# Shaping a minibinder for a SAM-dependent methyltransferase

The starting design is a 65-residue minibinder with three helices and a short tail, resting against a SAM-dependent methyltransferase from Betaproteobacteria. All the complexes here are modeled, and the binding outcomes are predicted from them, not measured.

Target sequence: MITTTIAELQSALRLLANDIAVSVPWDALHKWAGSNPLAVEHYAQLQGLWNEVWWEANRATPAPAVYLYHGSAKLTLVRESTLDDPPAVALQDLACISVPQ

Starting binder: SKERRELERMLEDIFEEAVRKYGLSPEQQEALRRIQEKVLERALRSSDPREVVENFEGLLLYPGQ

Here is the predicted structure of the unmutated complex.
């Protein structure tokens, strides 16, 4: 059952906090953002949510880097790249572009 | 190398489109250049350099598509 758009995204991020990867459908991200298409500024908001979710369970450590894979149906988030081949675009890097003056 | 030059051309095209699409400020452009340098370096060490650049392109220009 979907309770809220932000709650669904937070639940996916909690899974990521206990695992190495999670995939979130673009449809869910569109609902969270309230827009279609998404824009680069939404990465800063996603980084903020990841920091909050990580802090809930891991107060002693900073949030680890998250890496992103673009798919046609979904965005895949990976905590730490351990694969030799993954494209290495960090959520932090995209969040830095999206910060307005 | 020829591979490096090809990747650089792809990244320059992506840069120009992002500036146009989002109306990036000079500070945002500088941040984008730094990220593209990381993407290029990673692509040159990857077994599939084009996939690295194409993944970046999708995230930057086509989120939700």
């Amino acid at each position: 059952m979907i309770t809220t758009t932000i709650a669904e995204l937070q639940s996916a991020l909690r899974l990521l906090a206990n695992d190495i990867a999670v995939s979130v459908p673009w449809d869910a991200l569109h609902k969270w953002a309230g827009s279609n298409p998404l824009a680069v500024e939404h990465y800063a908001q996603l980084q903020g949510l990841w920091n909050e979710v990580w802090w809930e369970a891991n107060r002693a450590t900073p949030a680890p880097a998250v890496y992103l894979y673009h798919g046609s149906a979904k965005l895949t988030l990976v905590r730490e790249s351990t694969l030799d081949d993954p494209p290495a675009v960090a959520l932090q890097d995209l969040a830095c572009i999206s910060v307005p003056q | 190398s020829k591979e490096r030059r090809e990747l650089e051309r792809m990244l320059e095209d992506i840069f120009e489109e992002a500036v146009r699409k989002y109306g990036l400020s000079p500070e945002q452009q500088e941040a984008l250049r730094r990220i593209q340098e990381k993407v290029l370096e990673r692509a040159l060490r990857s077994s599939d350099p084009r996939e690295v650049v194409e993944n970046f392109e999708g995230l930057l220009l086509y989120p939700g598509q």

Binder helix 2 lays Leu32 and Ile35 against target Ile97, while its Lys38 forms a salt bridge with target Asp93. Helix 3 sets Phe56 on target Val89, and Leu59 among target Leu68, His70, Val89 and Leu94. Tyr22 of helix 1 meets target Ala39 and Val40, and the tail's Pro63 touches target Trp26 and Leu38.

Each variant is built on, and compared with, the best design so far, called the parent sequence. Replacements are always in the binder.

## The nonpolar center

Ile35→Leu brings a predicted affinity gain. Both side chains touch target Asp93 and Ile97, so the contacts do not explain the difference. Leucine branches farther from the backbone and generally suits a helix better, which may help here. Leu35 is carried forward.

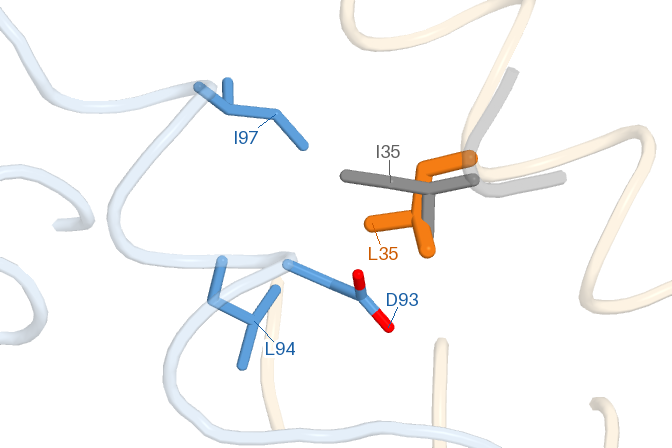
Ile35→Leu beside target Asp93, Leu94 and Ile97, with the old side chain gray, the new one orange and target residues blue. Dashes in these pictures mark polar contacts in a single prediction; the discussion ignores those that don't recur across predictions.

Consider Tyr22→Leu with Leu59→Tyr: predicted affinity falls sharply. The binder no longer settles into a reliable pose. Tyrosine may be too bulky for the largely nonpolar site around binder Leu59, or the loss of Tyr22's ring against target Ala39 and Val40 may matter.

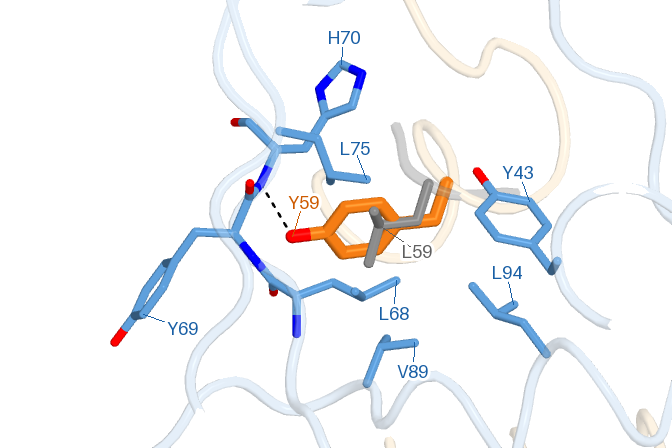
Leu59→Tyr among target Tyr43, Leu68, His70, Val89 and Leu94.

With Phe56→Lys applied, binding is expected to be greatly reduced. Phenylalanine rests on target Val89, whereas the lysine variant cannot be placed with confidence. A charge on this nonpolar patch probably gives up water without finding a partner.

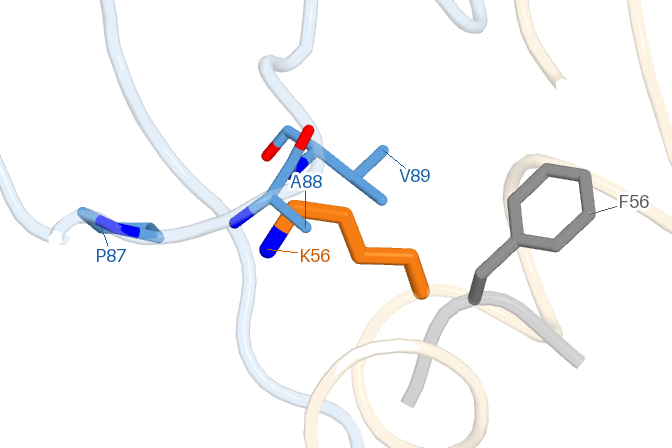
Phe56→Lys, laid onto the parent's pose, near target Pro87, Ala88 and Val89.

## Helix 2 and the tail

The takeaway for Gln28→Phe with Gly64→Thr is that modeled binding deteriorates badly. Phe28 lies against target Cys96, Ile97 and Ser98 but gives up glutamine's hydrogen bond to the Ile97 backbone. Where Gly64 only grazes the target, the Thr64 backbone bonds to target Trp26 and His70, though binder Gln65 loses its own His70 bond. New contacts need not repay those they displace.

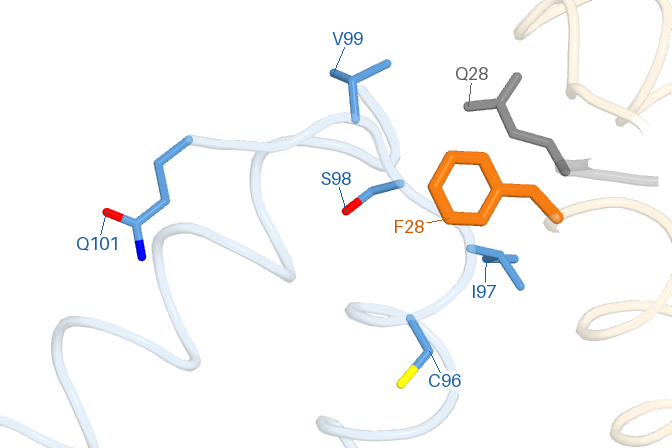
Gln28→Phe beside target Cys96, Ile97 and Ser98.

Versus the parent sequence, Ser25→Asn with Tyr62→Val is predicted to bind about equally well. Either residue at position 25 only brushes target Gln101. Position 62 bonds to target His70 through its backbone, which valine also supplies, so the ring seems dispensable. The parent sequence stays.

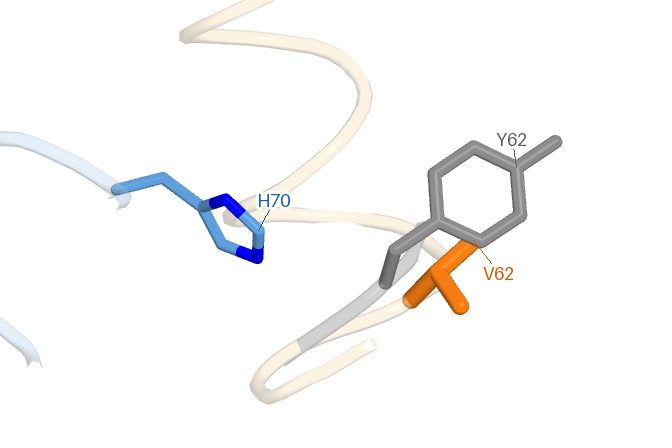
Tyr62→Val next to target His70.

The variant carrying Leu35→Glu and Leu60→Met is computed to be a far worse binder. Met60 reaches target Leu94 and Ile97, where Leu60 only skims target Val40. Glu35, however, puts a negative charge beside target Asp93, and repulsion plausibly outweighs the added packing.

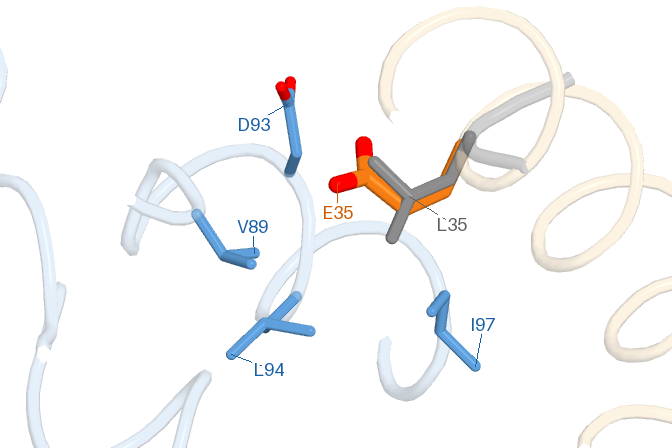
Leu35→Glu near target Val89, Asp93, Leu94 and Ile97.

Gln28→Ile brings a predicted affinity loss. Isoleucine touches target Ile97 and Pro100, but its side chain cannot hydrogen-bond to the Ile97 backbone. Like the phenylalanine variant, this suggests that the target's main chain here prefers a polar partner.

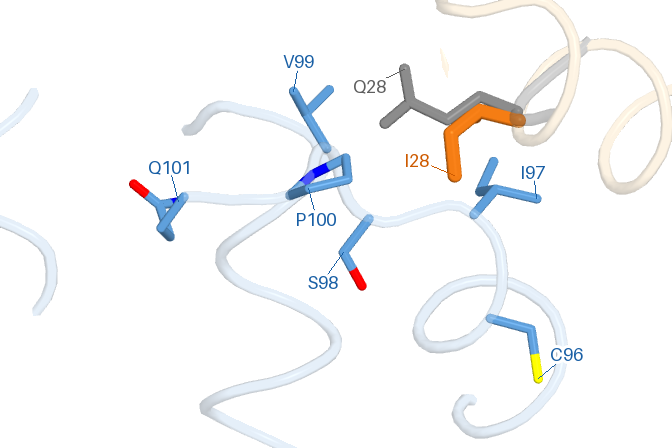
Gln28→Ile beside target Ile97, Ser98 and Pro100.

Consider Pro63→Trp with Gly64→Phe: modeled affinity is much lower. Trp63 keeps proline's contact with target Trp26 and trades target Leu38 for Tyr43. Phe64 finds no lasting partner, and binder Gln65 loses its bond to target His70. The tail may have trouble seating two large rings.

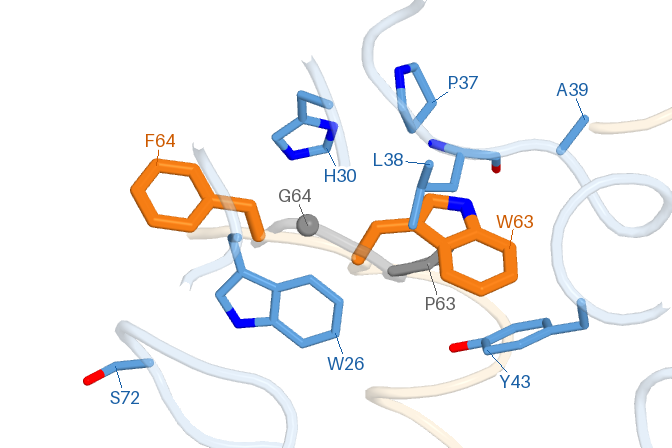
Pro63→Trp and Gly64→Phe near target Trp26, His30, Leu38 and Tyr43.

## Along helices 2 and 3

With Leu35→Val and Ser47→Pro applied, predicted binding is reduced. Val35 still meets target Asp93 and Ile97, and position 47 has no steady partner before or after. Elsewhere, binder Val52 gains target Pro87 while binder Arg42 leaves target Ala88. These shifts explain little; valine's smaller, beta-branched side chain or a stiffened loop could be responsible.

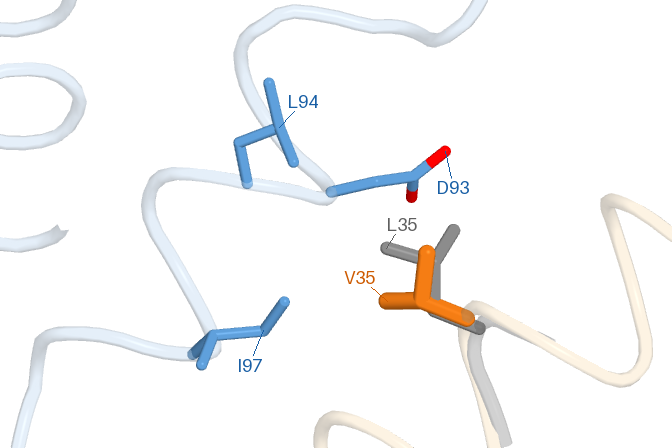
Leu35→Val beside target Asp93, Leu94 and Ile97.

For Arg45→Glu with Leu60→Glu, the prediction is that binding deteriorates severely. No dependable pose emerges, although neither original residue has much contact with the target. Leu60 may support the binder's own fold, or the added negative charge may clash with a site containing target Asp85 and Asp93.

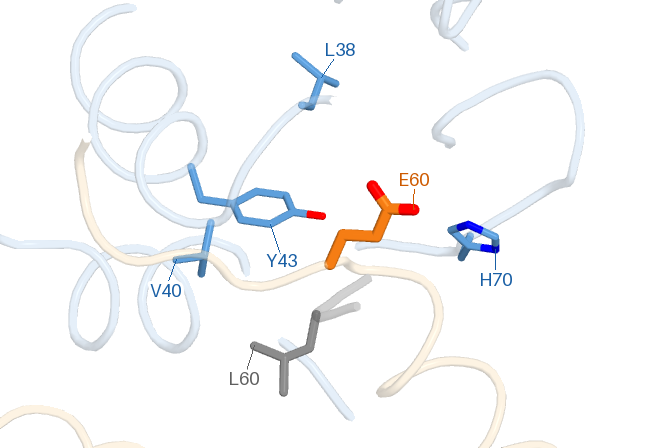
Leu60→Glu, laid onto the parent's pose, near target Leu38, Val40, Tyr43 and His70.

Versus the parent sequence, Glu27→Phe with Leu59→Gln is expected to bind far worse. Position 27 loses touch with target Gln101. Gln59 keeps the backbone bond to target Tyr43 and adds a bond to the target Leu68 backbone, but loses leucine's packing against Leu68 and Leu94. A hydrogen bond seems poor compensation for that nonpolar contact.

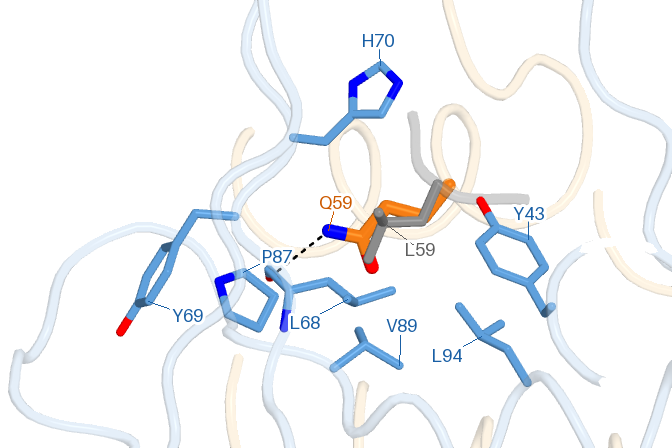
Leu59→Gln among target Tyr43, Leu68, His70, Val89 and Leu94.

The Leu32→Gly variant is modeled as a much weaker binder. The side chain that covers target Ile97 is gone, and the pose becomes uncertain. Glycine also tends to destabilize helices, so both fold and interface may suffer.

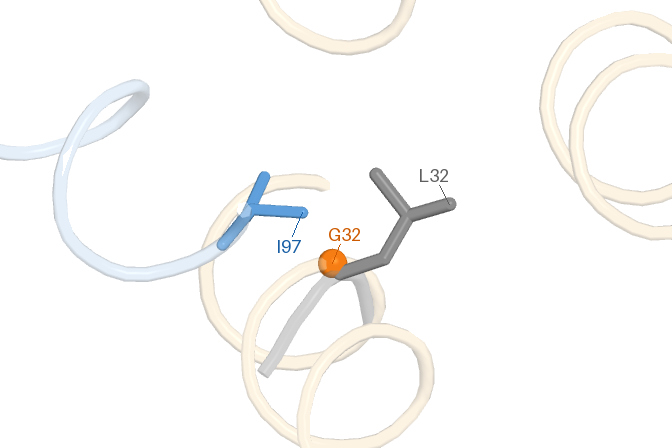
Leu32→Gly, laid onto the parent's pose, beside target Ile97.

## Helix 3 and the loop beyond it

Phe56→Leu with Pro63→Gly brings a predicted affinity gain. Leu56 retains the contact with target Val89. Gly63 exchanges proline's packing for backbone hydrogen bonds to target His30 and the Leu38 main chain. Binder Tyr22 gains a bond to the target Val40 backbone, while binder Tyr62 and Gln65 release target His70. Glycine's flexibility and backbone NH, which proline lacks, may let the tail fit closely, though neither replacement is tested alone. Both enter the parent sequence.

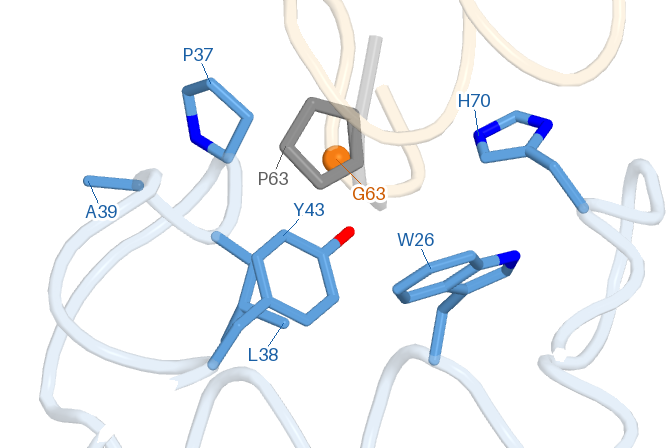
Pro63→Gly near target Trp26, Pro37, Leu38 and Tyr43.

Consider Gly63→Tyr: computed affinity drops steeply. The ring lies against target Trp26, Leu38 and Tyr43, and the His30 bond survives. However, the main-chain bond to target Leu38 disappears, as does binder Tyr22's bond to target Val40. Backbone fit appears to matter more here than side-chain bulk.

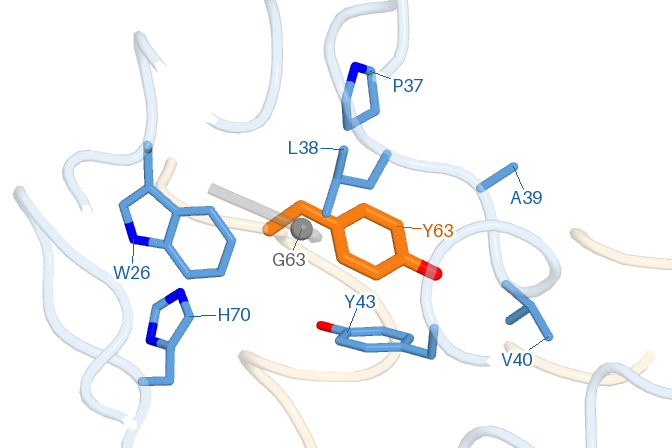
Gly63→Tyr near target Trp26, Leu38, Val40 and Tyr43.

With Leu56→Ile applied, binding is predicted to weaken. Both isomers touch target Val89; binder Leu60 gains target Leu94, while binder Arg42 loses a salt bridge to target Asp85. As at position 35, branching next to the backbone may sit less comfortably in the helix.

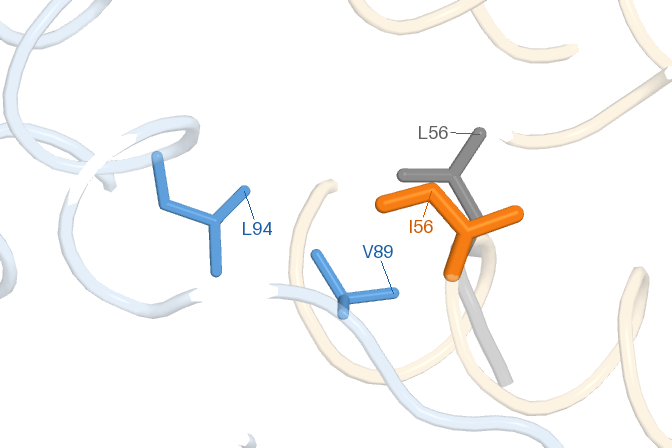
Leu56→Ile beside target Val89 and Leu94.

## Facing target His70 and Ile97

The takeaway for Ala31→Lys with Gly58→Arg is that modeled binding improves. Lys31 keeps alanine's contact with target Ile97, reaches Cys96 and bonds to its backbone. Gly58 bonds to target His70 through its own backbone, whereas Arg58 lies against that residue and bonds to its main chain. Both long side chains combine a packing stem with a hydrogen-bond donor, which may outweigh the loss of binder Arg42's salt bridge to target Asp85. The pair is carried forward.

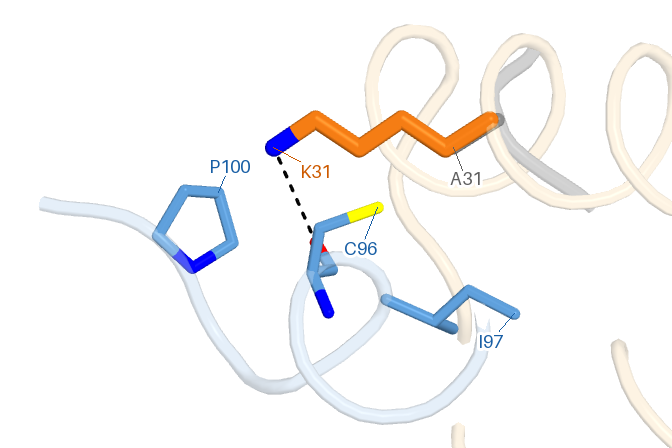
Ala31→Lys beside target Cys96, Ile97 and Pro100.

The variant carrying Leu35→Phe and Glu51→Phe is predicted to be a far worse binder. In this parent, Leu35 touches target Asp93 and Leu94; Phe35 adds Val89 and Ile97. Phe51 replaces a hydrogen bond to target Tyr69 with packing. Binder Tyr22 and Arg58 lose their bonds to the target backbone, suggesting that the binder is nudged out of position.

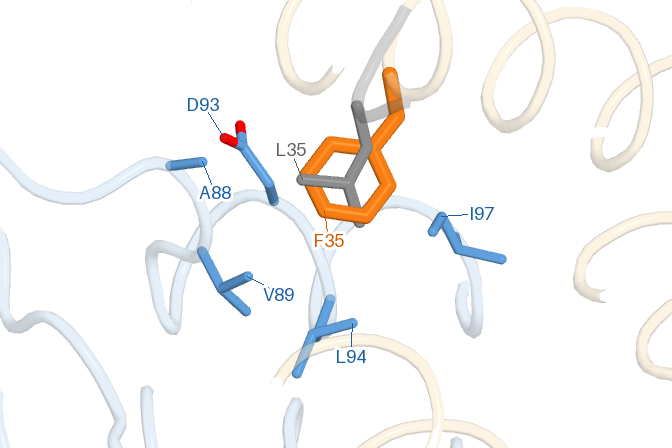
Leu35→Phe among target Ala88, Val89, Asp93, Leu94 and Ile97.

Leu35→Phe alone brings a large predicted affinity loss. The ring makes the same extra contacts, and binder Tyr22 again loses its bond to target Val40. This replacement is therefore damaging even with Glu51 intact, perhaps because it wedges the surfaces apart.

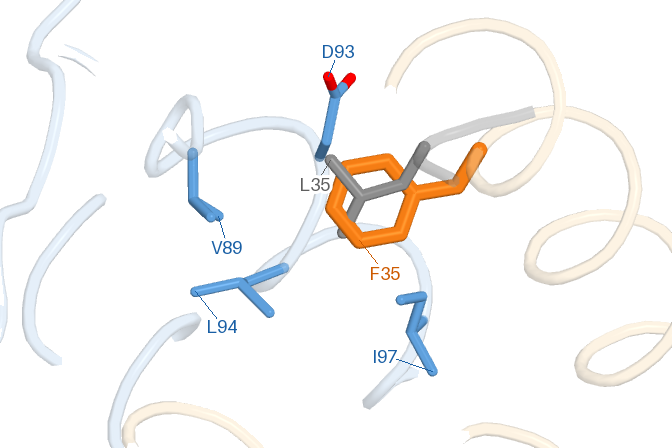
Leu35→Phe beside target Val89, Asp93, Leu94 and Ile97.

## The whole interface

The best design combines Ala31→Lys, Ile35→Leu, Phe56→Leu, Gly58→Arg and Pro63→Gly. It has a confidently modeled interface and is predicted to bind far better than the starting design.

Final binder: SKERRELERMLEDIFEEAVRKYGLSPEQQEKLRRLQEKVLERALRSSDPREVVENLERLLLYGGQ

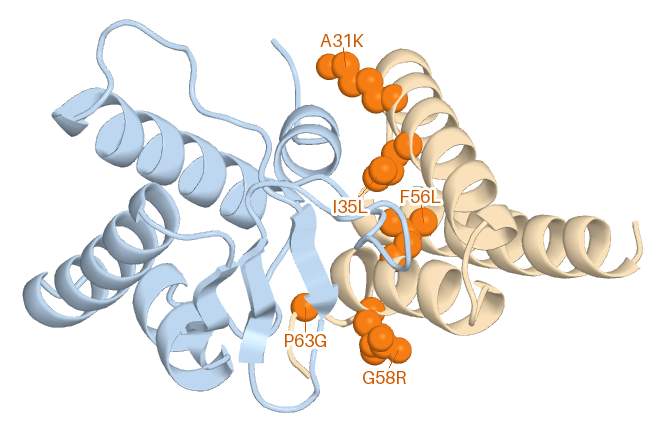
The final complex, with the target pale blue, the binder pale orange and side chains that differ from the start as orange spheres.

The predictions favor a center of leucines at binder positions 32, 35, 56 and 59, covering target Leu68, Val89, Leu94 and Ile97. Around it, they favor side chains that hydrogen-bond to the target's backbone, as binder Tyr22, Gln28, Lys31, Asn55 and Arg58 do, with Lys38 paired to target Asp93. In the tail, they favor glycine at position 63, whose backbone meets target His30 and Leu38.

They disfavor charge or polarity in the center, beta-branching at positions 35 and 56, stripping the side chain from 32, nonpolar residues at 28, and aromatic rings at 35 or 63, even when those rings touch more of the target.